# Side-chain substitutions in a nanobody against a Streptomyces acyl carrier protein

Target, acyl carrier protein: MTTDTTPHSRAYDLLASVLSNKFEVPSEAIVPTATFEQLDLDSLAVVELFVVLTEELGIEVQDGEADPDLTLAGVADLIAEAVKP

Starting nanobody (VHH): QLQLVESGGGLVQAGGSMRLSCAASGFSDINFMGWHRQAPGKQRELVAKIVRILYRYDDSVKGRFTISRDNTKNTVYLQMNSLKVEDTAVYYCAAAEGPMSYEFEYWGQGTQVTVSS

The two are predicted to dock like this:
Amino acid sequence: MTTDTTPHSRAYDLLASVLSNKFEVPSEAIVPTATFEQLDLDSLAVVELFVVLTEELGIEVQDGEADPDLTLAGVADLIAEAVKP
Amino acid sequence: QLQLVESGGGLVQAGGSMRLSCAASGFSDINFMGWHRQAPGKQRELVAKIVRILYRYDDSVKGRFTISRDNTKNTVYLQMNSLKVEDTAVYYCAAAEGPMSYEFEYWGQGTQVTVSS
Repeated sequence: MTTDTTPHSRAYDLLASVLSNKFEVPSEAIVPTATFEQLDLDSLAVVELFVVLTEELGIEVQDGEADPDLTLAGVADLIAEAVKP
Repeated sequence: QLQLVESGGGLVQAGGSMRLSCAASGFSDINFMGWHRQAPGKQRELVAKIVRILYRYDDSVKGRFTISRDNTKNTVYLQMNSLKVEDTAVYYCAAAEGPMSYEFEYWGQGTQVTVSS
């Protein structure tokens, strides 16, 4: 992939990497418009995904559920905004 | 009418604790909230923010400050522990209406926190 250094692209690349490597989501299914439901991730898996992502990024996750309608691009946007100074 | 009103500030000894509150009147949710502070002669700086389930803290307050919210009271809190003289500032509550506009659009009037040695 390109070496795009924008916060969104870094967040998206990390999200895609974790989905592929730790959750074994086929790379063909990892596209910006995908939702967690489309990737067959149940609510527990989504919580685990966010824990991994926030540990990698040095931010915190607190009680709450990801919006089931969020796309991977939308999740990357939230992460990018959370890590901005 | 949308309104943010801070309370809970005052004078506290170094090493002490204080809890700030921010009542968010008229907001439909409190998913995009933040606390900022401004010390005399300095620029206003982020202390902590909420972006839905994600929470971010300035490095200078990590481990000492906790942002939280109570959706039933439409209120955001800042718990400040192990306070230092350099935490002395006016603390402002801030809000945005969503991800596409989460540059903070609404600000309270601020509450003074003074930490004495």

The site combined a hydrophobic patch on the target (Phe50, Ile59, Leu78, Ile79 and Ala82) with loop backbone at Glu60 and Gln62 and the end of a helix around Glu81 to Lys84. The starting nanobody engaged it through CDR2. Residues are numbered sequentially along each chain, not by an antibody scheme.

All structures and binding effects described here came from computation, not measurement.

## 1. Y57F/Y102D

Binding with Y57F/Y102D was predicted to hold. Binder Phe57 lay against target Glu60 as the tyrosine had. In CDR3, Tyr102 had only grazed target Glu81, whereas Asp102 formed a salt bridge with target Lys84. The backbone of binder Ser101 also bonded to Lys84, but binder Lys49 lost its packing on target Ala82. The new polar contacts brought no net benefit, and the starting design remained the parent sequence.

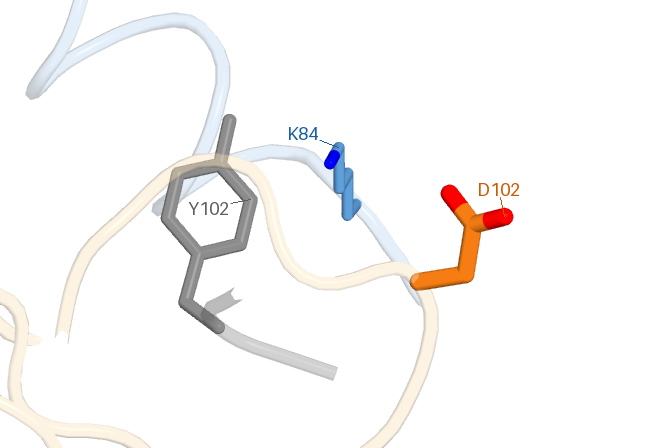
Y102D near target Lys84, with the old binder laid onto the new pose (old side chain gray, new one orange, target residues blue). Each close-up shows one of several predicted models, with close polar atoms joined by dashes; the discussion ignores those that don't recur across predictions.

## 2. I53V

Under I53V, predicted binding to the target was worse. Ile53 in CDR2 had rested on target Phe50 and shared a backbone hydrogen bond with target Gln62. The candidate could not be placed reliably, but valine is one carbon shorter and may have reached the aromatic ring less well. Isoleucine was kept.

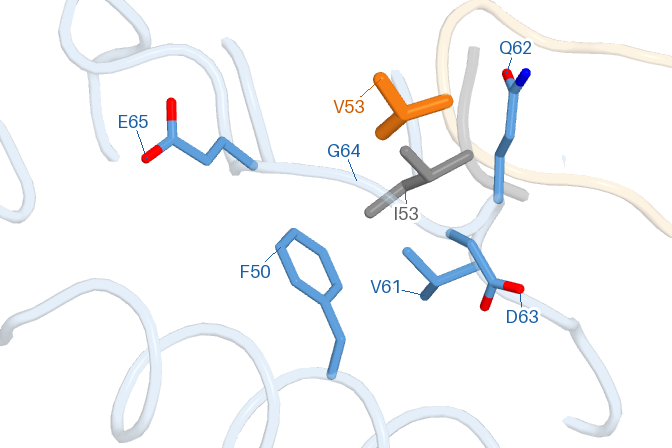
I53V beside target Phe50 and Val61 through Glu65.

## 3. F32R/S101G

F32R/S101G made computed binding far stronger. In CDR1, Phe32 had scarcely reached target Leu78, while Arg32 formed a salt bridge with target Glu81. In CDR3, Ser101 had lacked a stable contact, while the backbone of Gly101 hydrogen-bonded to target Glu81 and Lys84. Binder Met100 gained packing on target Asp77, framework Lys62 bonded to the backbone of target Gly58, and contact with target Ile59 passed from binder Leu54 to Arg56.

Arginine plausibly complemented the acidic helix face, and glycine may have let the loop approach it, although their contributions were not separated. This candidate became the parent sequence.

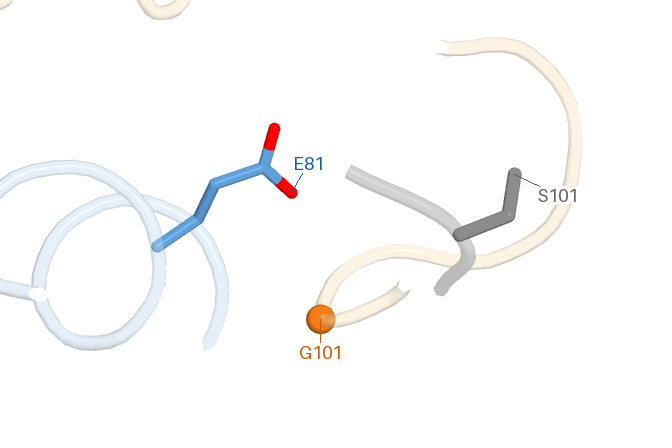
S101G near target Glu81, with the old binder superposed on the new pose.

## 4. R32E/Y55A

Relative to the parent sequence, R32E/Y55A was predicted to bind worse. Binder Glu32 still touched target Glu81, but neighbouring negative charges replaced the salt bridge. Ala55 in CDR2 kept the tyrosine's backbone bond to target Glu60 and its packing on Gln62, while binder Leu54 lost contact with target Phe50. Repulsion was a likely cost, though removing the ring may also have mattered. Neither substitution was retained.

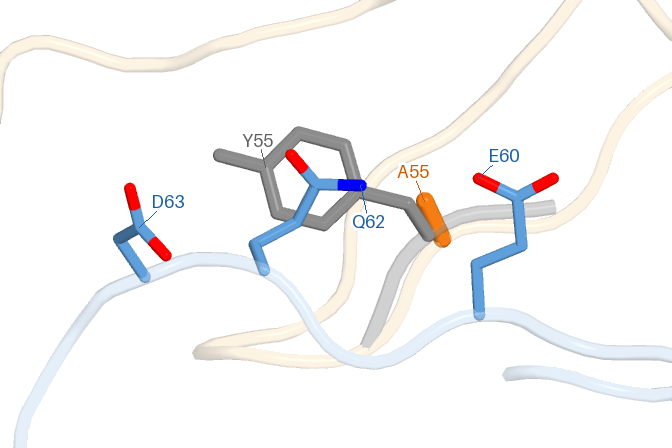
Y55A beside target Glu60, Gln62 and Asp63.

## 5. V51F

With V51F engineered in, the nanobody was expected to be a far looser partner for the target. Val51 in CDR2 had nestled against target Leu78, Glu81 and Ala82. No dependable pose emerged with phenylalanine, which suggested that the space against this helix was too small for a ring. Valine stayed.

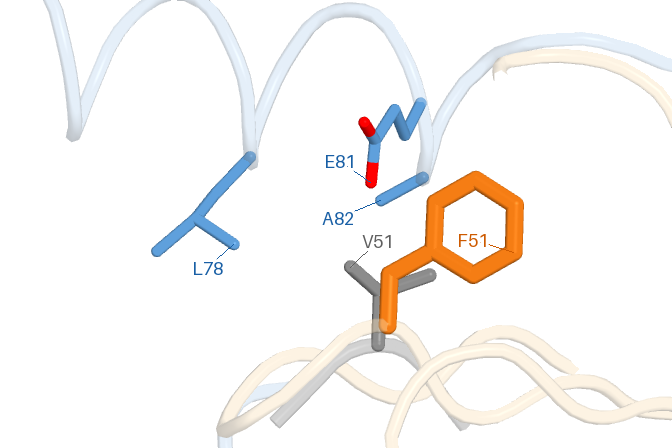
V51F against target Leu78, Glu81 and Ala82.

## 6. R52Y/Y102E

Modelled binding with R52Y/Y102E improved. Tyr52 in CDR2 lay on target Leu78, as arginine had. Binder Tyr102 had brushed target Lys84, and Glu102 made no lasting contact. An aromatic ring may suit a leucine surface better than a charged side chain does, but the contacts did not clearly explain the gain or assign it to either substitution. Both were carried forward.

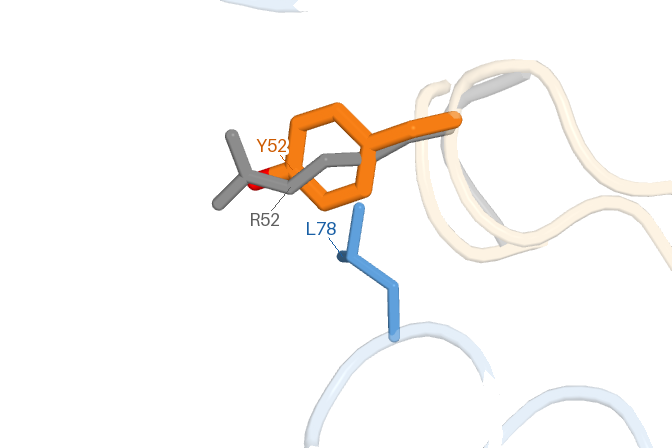
R52Y next to target Leu78.

## 7. Y52R/M100Y

Under Y52R/M100Y, computed binding was far worse. The restored binder Arg52 still met target Leu78. Met100 in CDR3 had spanned target Asp77, Leu78 and Glu81, and Tyr100 no longer touched Glu81. A rigid ring may have followed the helix less well than flexible methionine, but the reversion at position 52 could have shared the cost. The parent sequence was unchanged.

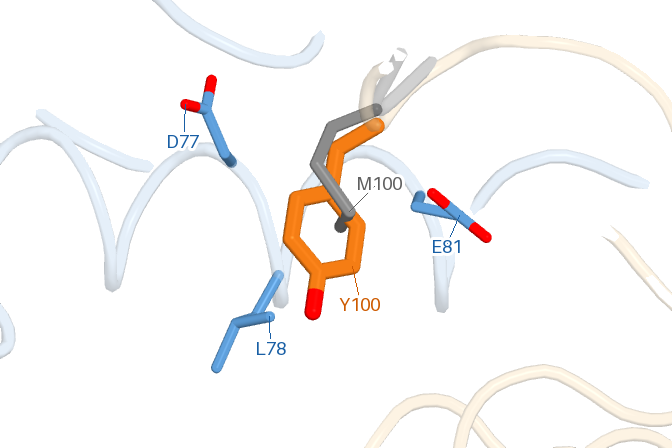
M100Y alongside target Asp77, Leu78 and Glu81.

## 8. R56K/E102Y

R56K/E102Y made no appreciable difference to predicted binding. Arg56 in CDR2 had contacted target Ile59, Val83 and Pro85 and hydrogen-bonded to the backbone of Val83 and Lys84. Binder Lys56 lay against target Ile59, Val83 and Lys84 without those bonds, while binder Tyr102 skimmed target Glu81 where glutamate had no steady partner. Unless the substitutions offset each other, neither the arginine's bonds nor Glu102 contributed much. The candidate was not adopted.

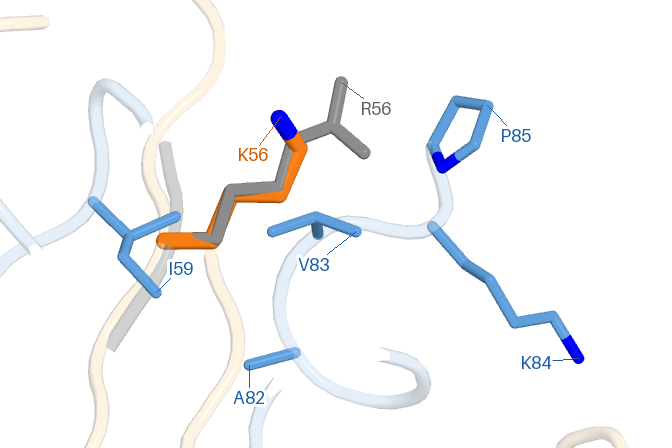
R56K among target Ile59 and Ala82 through Pro85.

## 9. L54N/E103D

Compared with the parent sequence, L54N/E103D was expected to bind far worse. Leu54 in CDR2 had sat among target Phe50, Leu78, Ile79 and Ala82, whereas Glu103 in CDR3 had no persistent contact. The candidate's placement was uncertain. Burying a polar amide in that hydrophobic patch seemed the likelier cause, although L54N was not tried alone. Both substitutions were dropped.

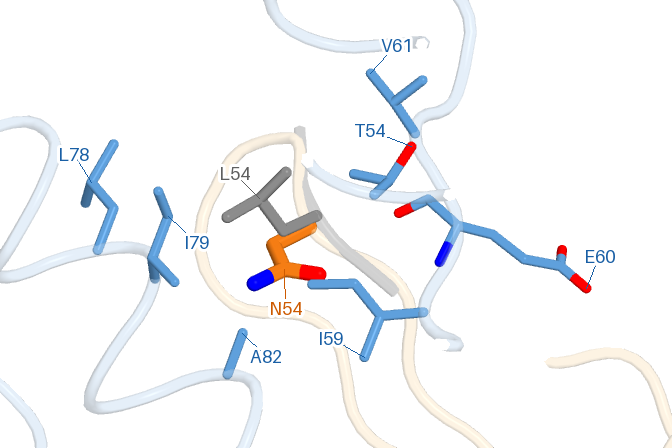
L54N laid onto the earlier design's pose, with target residues including Ile59, Val61, Leu78, Ile79 and Ala82.

## 10. R56G/Y57A

Building in R56G/Y57A gave the target a much looser predicted partner. Binder Arg56 had reached target Ile59 and Val83 through Pro85, and binder Tyr57 had leaned on target Glu60. No convincing complex was obtained without them. Removing adjacent large side chains probably cost packing, and glycine may also have loosened CDR2. The parent sequence stood.

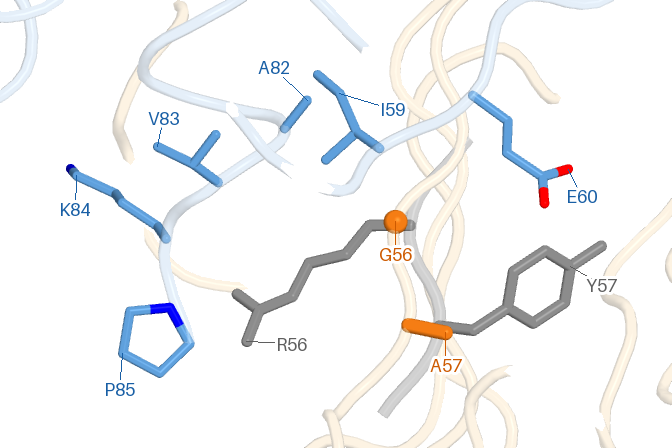
R56G/Y57A near target Ile59, Glu60 and Ala82 through Pro85.

## 11. K49W

Predicted binding with K49W worsened sharply. Lys49 in CDR2 had touched target Ala82 and donated hydrogen bonds to the backbone of target Glu81 and Lys84. An ammonium group suits the exposed carbonyls at the end of a helix, and a bulky, neutral indole presumably could not take its place. The candidate had no reliable pose and was set aside.

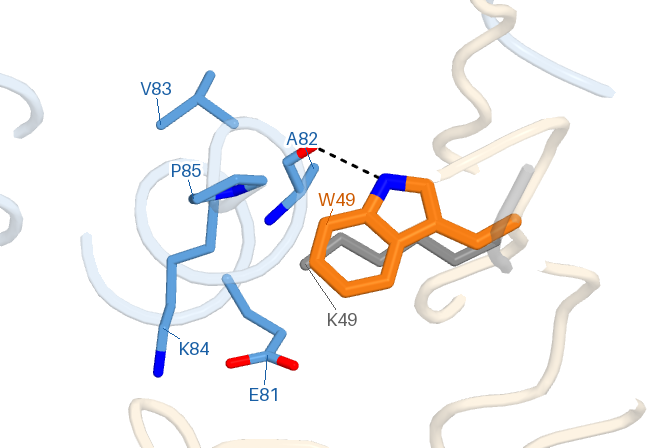
K49W beside target Glu81 through Pro85.

## 12. I53L/Y55A

Under I53L/Y55A, modelled binding was worse. Binder Ile53 had contacted target Phe50, Val61, Gly64 and Ala66. Leucine kept only the Gly64 contact and the backbone bond to target Gln62, while binder Ala55 again preserved the tyrosine's partners. Binder Ile50 gained contact with target Gln62, but binder Leu46 and Met100 lost target Pro85 and Leu78, respectively. The reduced packing suggested that branching mattered at position 53, though Y55A may have contributed. Neither was kept.

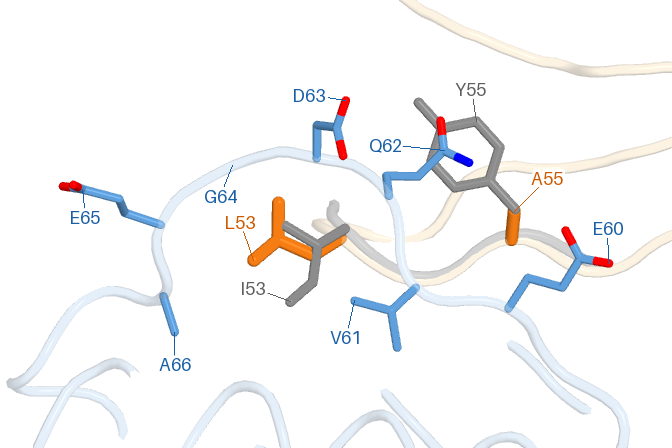
I53L/Y55A along target Glu60 through Ala66.

## 13. K49E/I53W

K49E/I53W made predicted binding much weaker, and the new contacts could not be established. Binder Glu49 could not donate the lysine's hydrogen bonds to the target backbone, and binder Trp53 may have overfilled the isoleucine's space beside target Phe50 and Val61. Either could have accounted for the loss, and the parent sequence was retained.

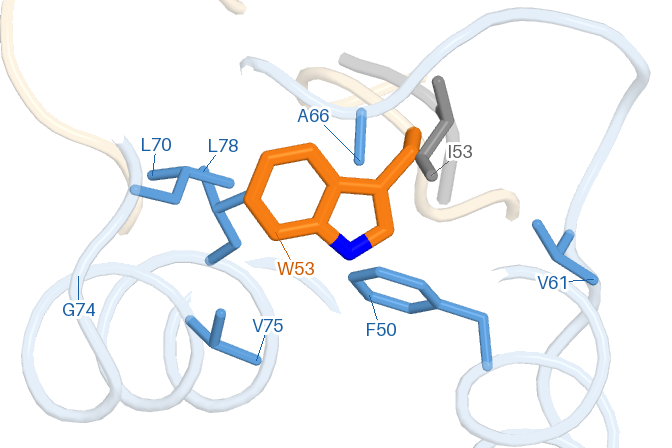
I53W superposed on the earlier design's pose, with target residues including Phe50, Val61, Ala66 and Leu78.

## 14. R56N

Relative to the parent sequence, R56N was predicted to bind better. Binder Asn56 stayed against target Ile59 and hydrogen-bonded to the backbone of target Ala82, giving up the arginine's contacts with Val83 through Pro85. A short amide may have met the helix end at a lower cost in flexibility than arginine or lysine. This candidate became the parent sequence.

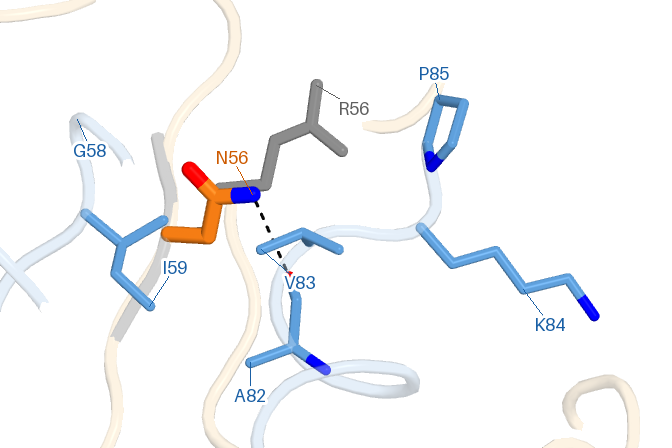
R56N among target Gly58, Ile59 and Ala82 through Pro85.

## 15. R32H/Y55W

With R32H/Y55W engineered in, the nanobody was computed to be a far looser partner. Binder His32 touched and hydrogen-bonded to target Glu81, but the salt bridge was gone. Binder Trp55 kept the tyrosine's contacts and added target Asp63, and binder Tyr52 reached target Asp67 and Leu70. However, binder Gly101 lost its bonds to target Glu81 and Lys84, as did framework Lys62 to target Gly58. The added contacts apparently did not repay these losses, which could not be traced to one substitution. Both were discarded.

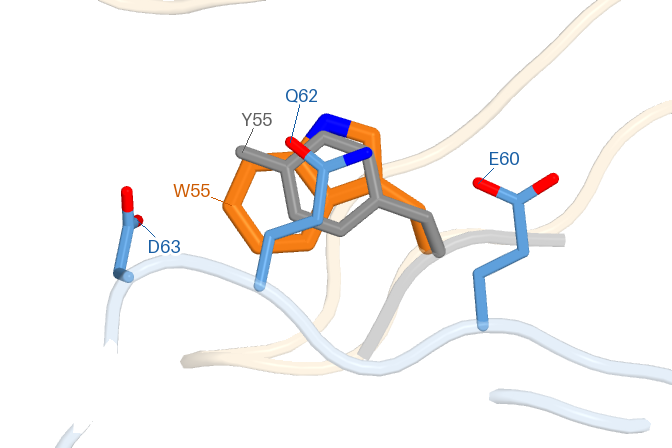
Y55W next to target Glu60, Gln62 and Asp63.

## 16. Y55E

Binding with Y55E was predicted to worsen greatly. Binder Tyr55 had paired its backbone with target Glu60 and rested on target Gln62. The candidate gave no trustworthy pose. Since alanine and tryptophan had both preserved that pairing, repulsion from Glu60 was a plausible cause beyond the loss of the ring. Tyrosine was kept.

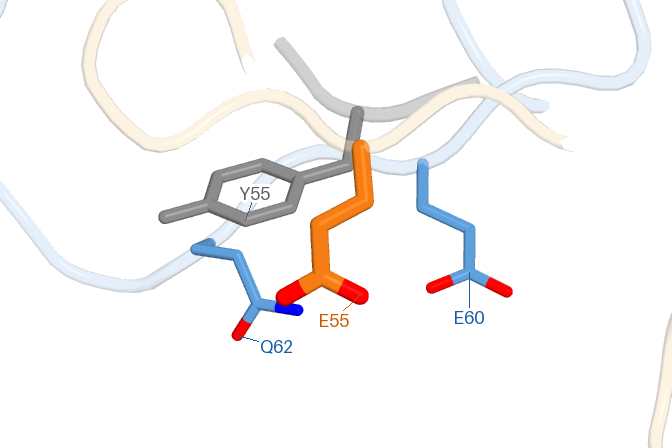
Y55E laid onto the earlier design's pose, beside target Glu60 and Gln62.

## The best design and what the target wants

The best design was candidate 14, which carried F32R/R52Y/R56N/S101G/Y102E. It was predicted to bind far better than the start, with a confidently modelled interface.

Final sequence: QLQLVESGGGLVQAGGSMRLSCAASGFSDINRMGWHRQAPGKQRELVAKIVYILYNYDDSVKGRFTISRDNTKNTVYLQMNSLKVEDTAVYYCAAAEGPMGEEFEYWGQGTQVTVSS

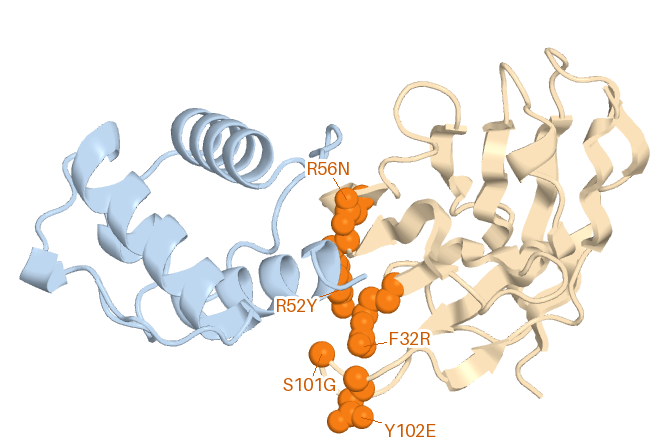
The final complex, with the target pale blue, the binder pale orange and side chains that differ from the start as orange spheres.

The predictions favored a closely fitted aliphatic core in CDR2, with Val51, Ile53 and Leu54 covering the target patch around Phe50, Leu78 and Ala82. The backbones of binder Ile53 and Tyr55 paired with the target loop, and binder Tyr52 and Tyr57 added aromatic packing, with phenylalanine apparently tolerated at 57.

At the target's helix end, they favored hydrogen-bond donors, namely binder Lys49 and the compact Asn56. Positive Arg32 opposite target Glu81 was favored together with Gly101, beside a flexible Met100. In the final model, binder Glu103 also formed a salt bridge with target Lys84, while binder position 102 showed no clear preference.

The single substitutions argued against bulky rings at binder positions 49 and 51, a shorter side chain at 53 and an acid at 55. Less directly, the paired ones argued against losing the positive charge at 32 or 49, reshaping Ile53, making 54 polar, placing a ring at 100, or stripping 56 and 57 together.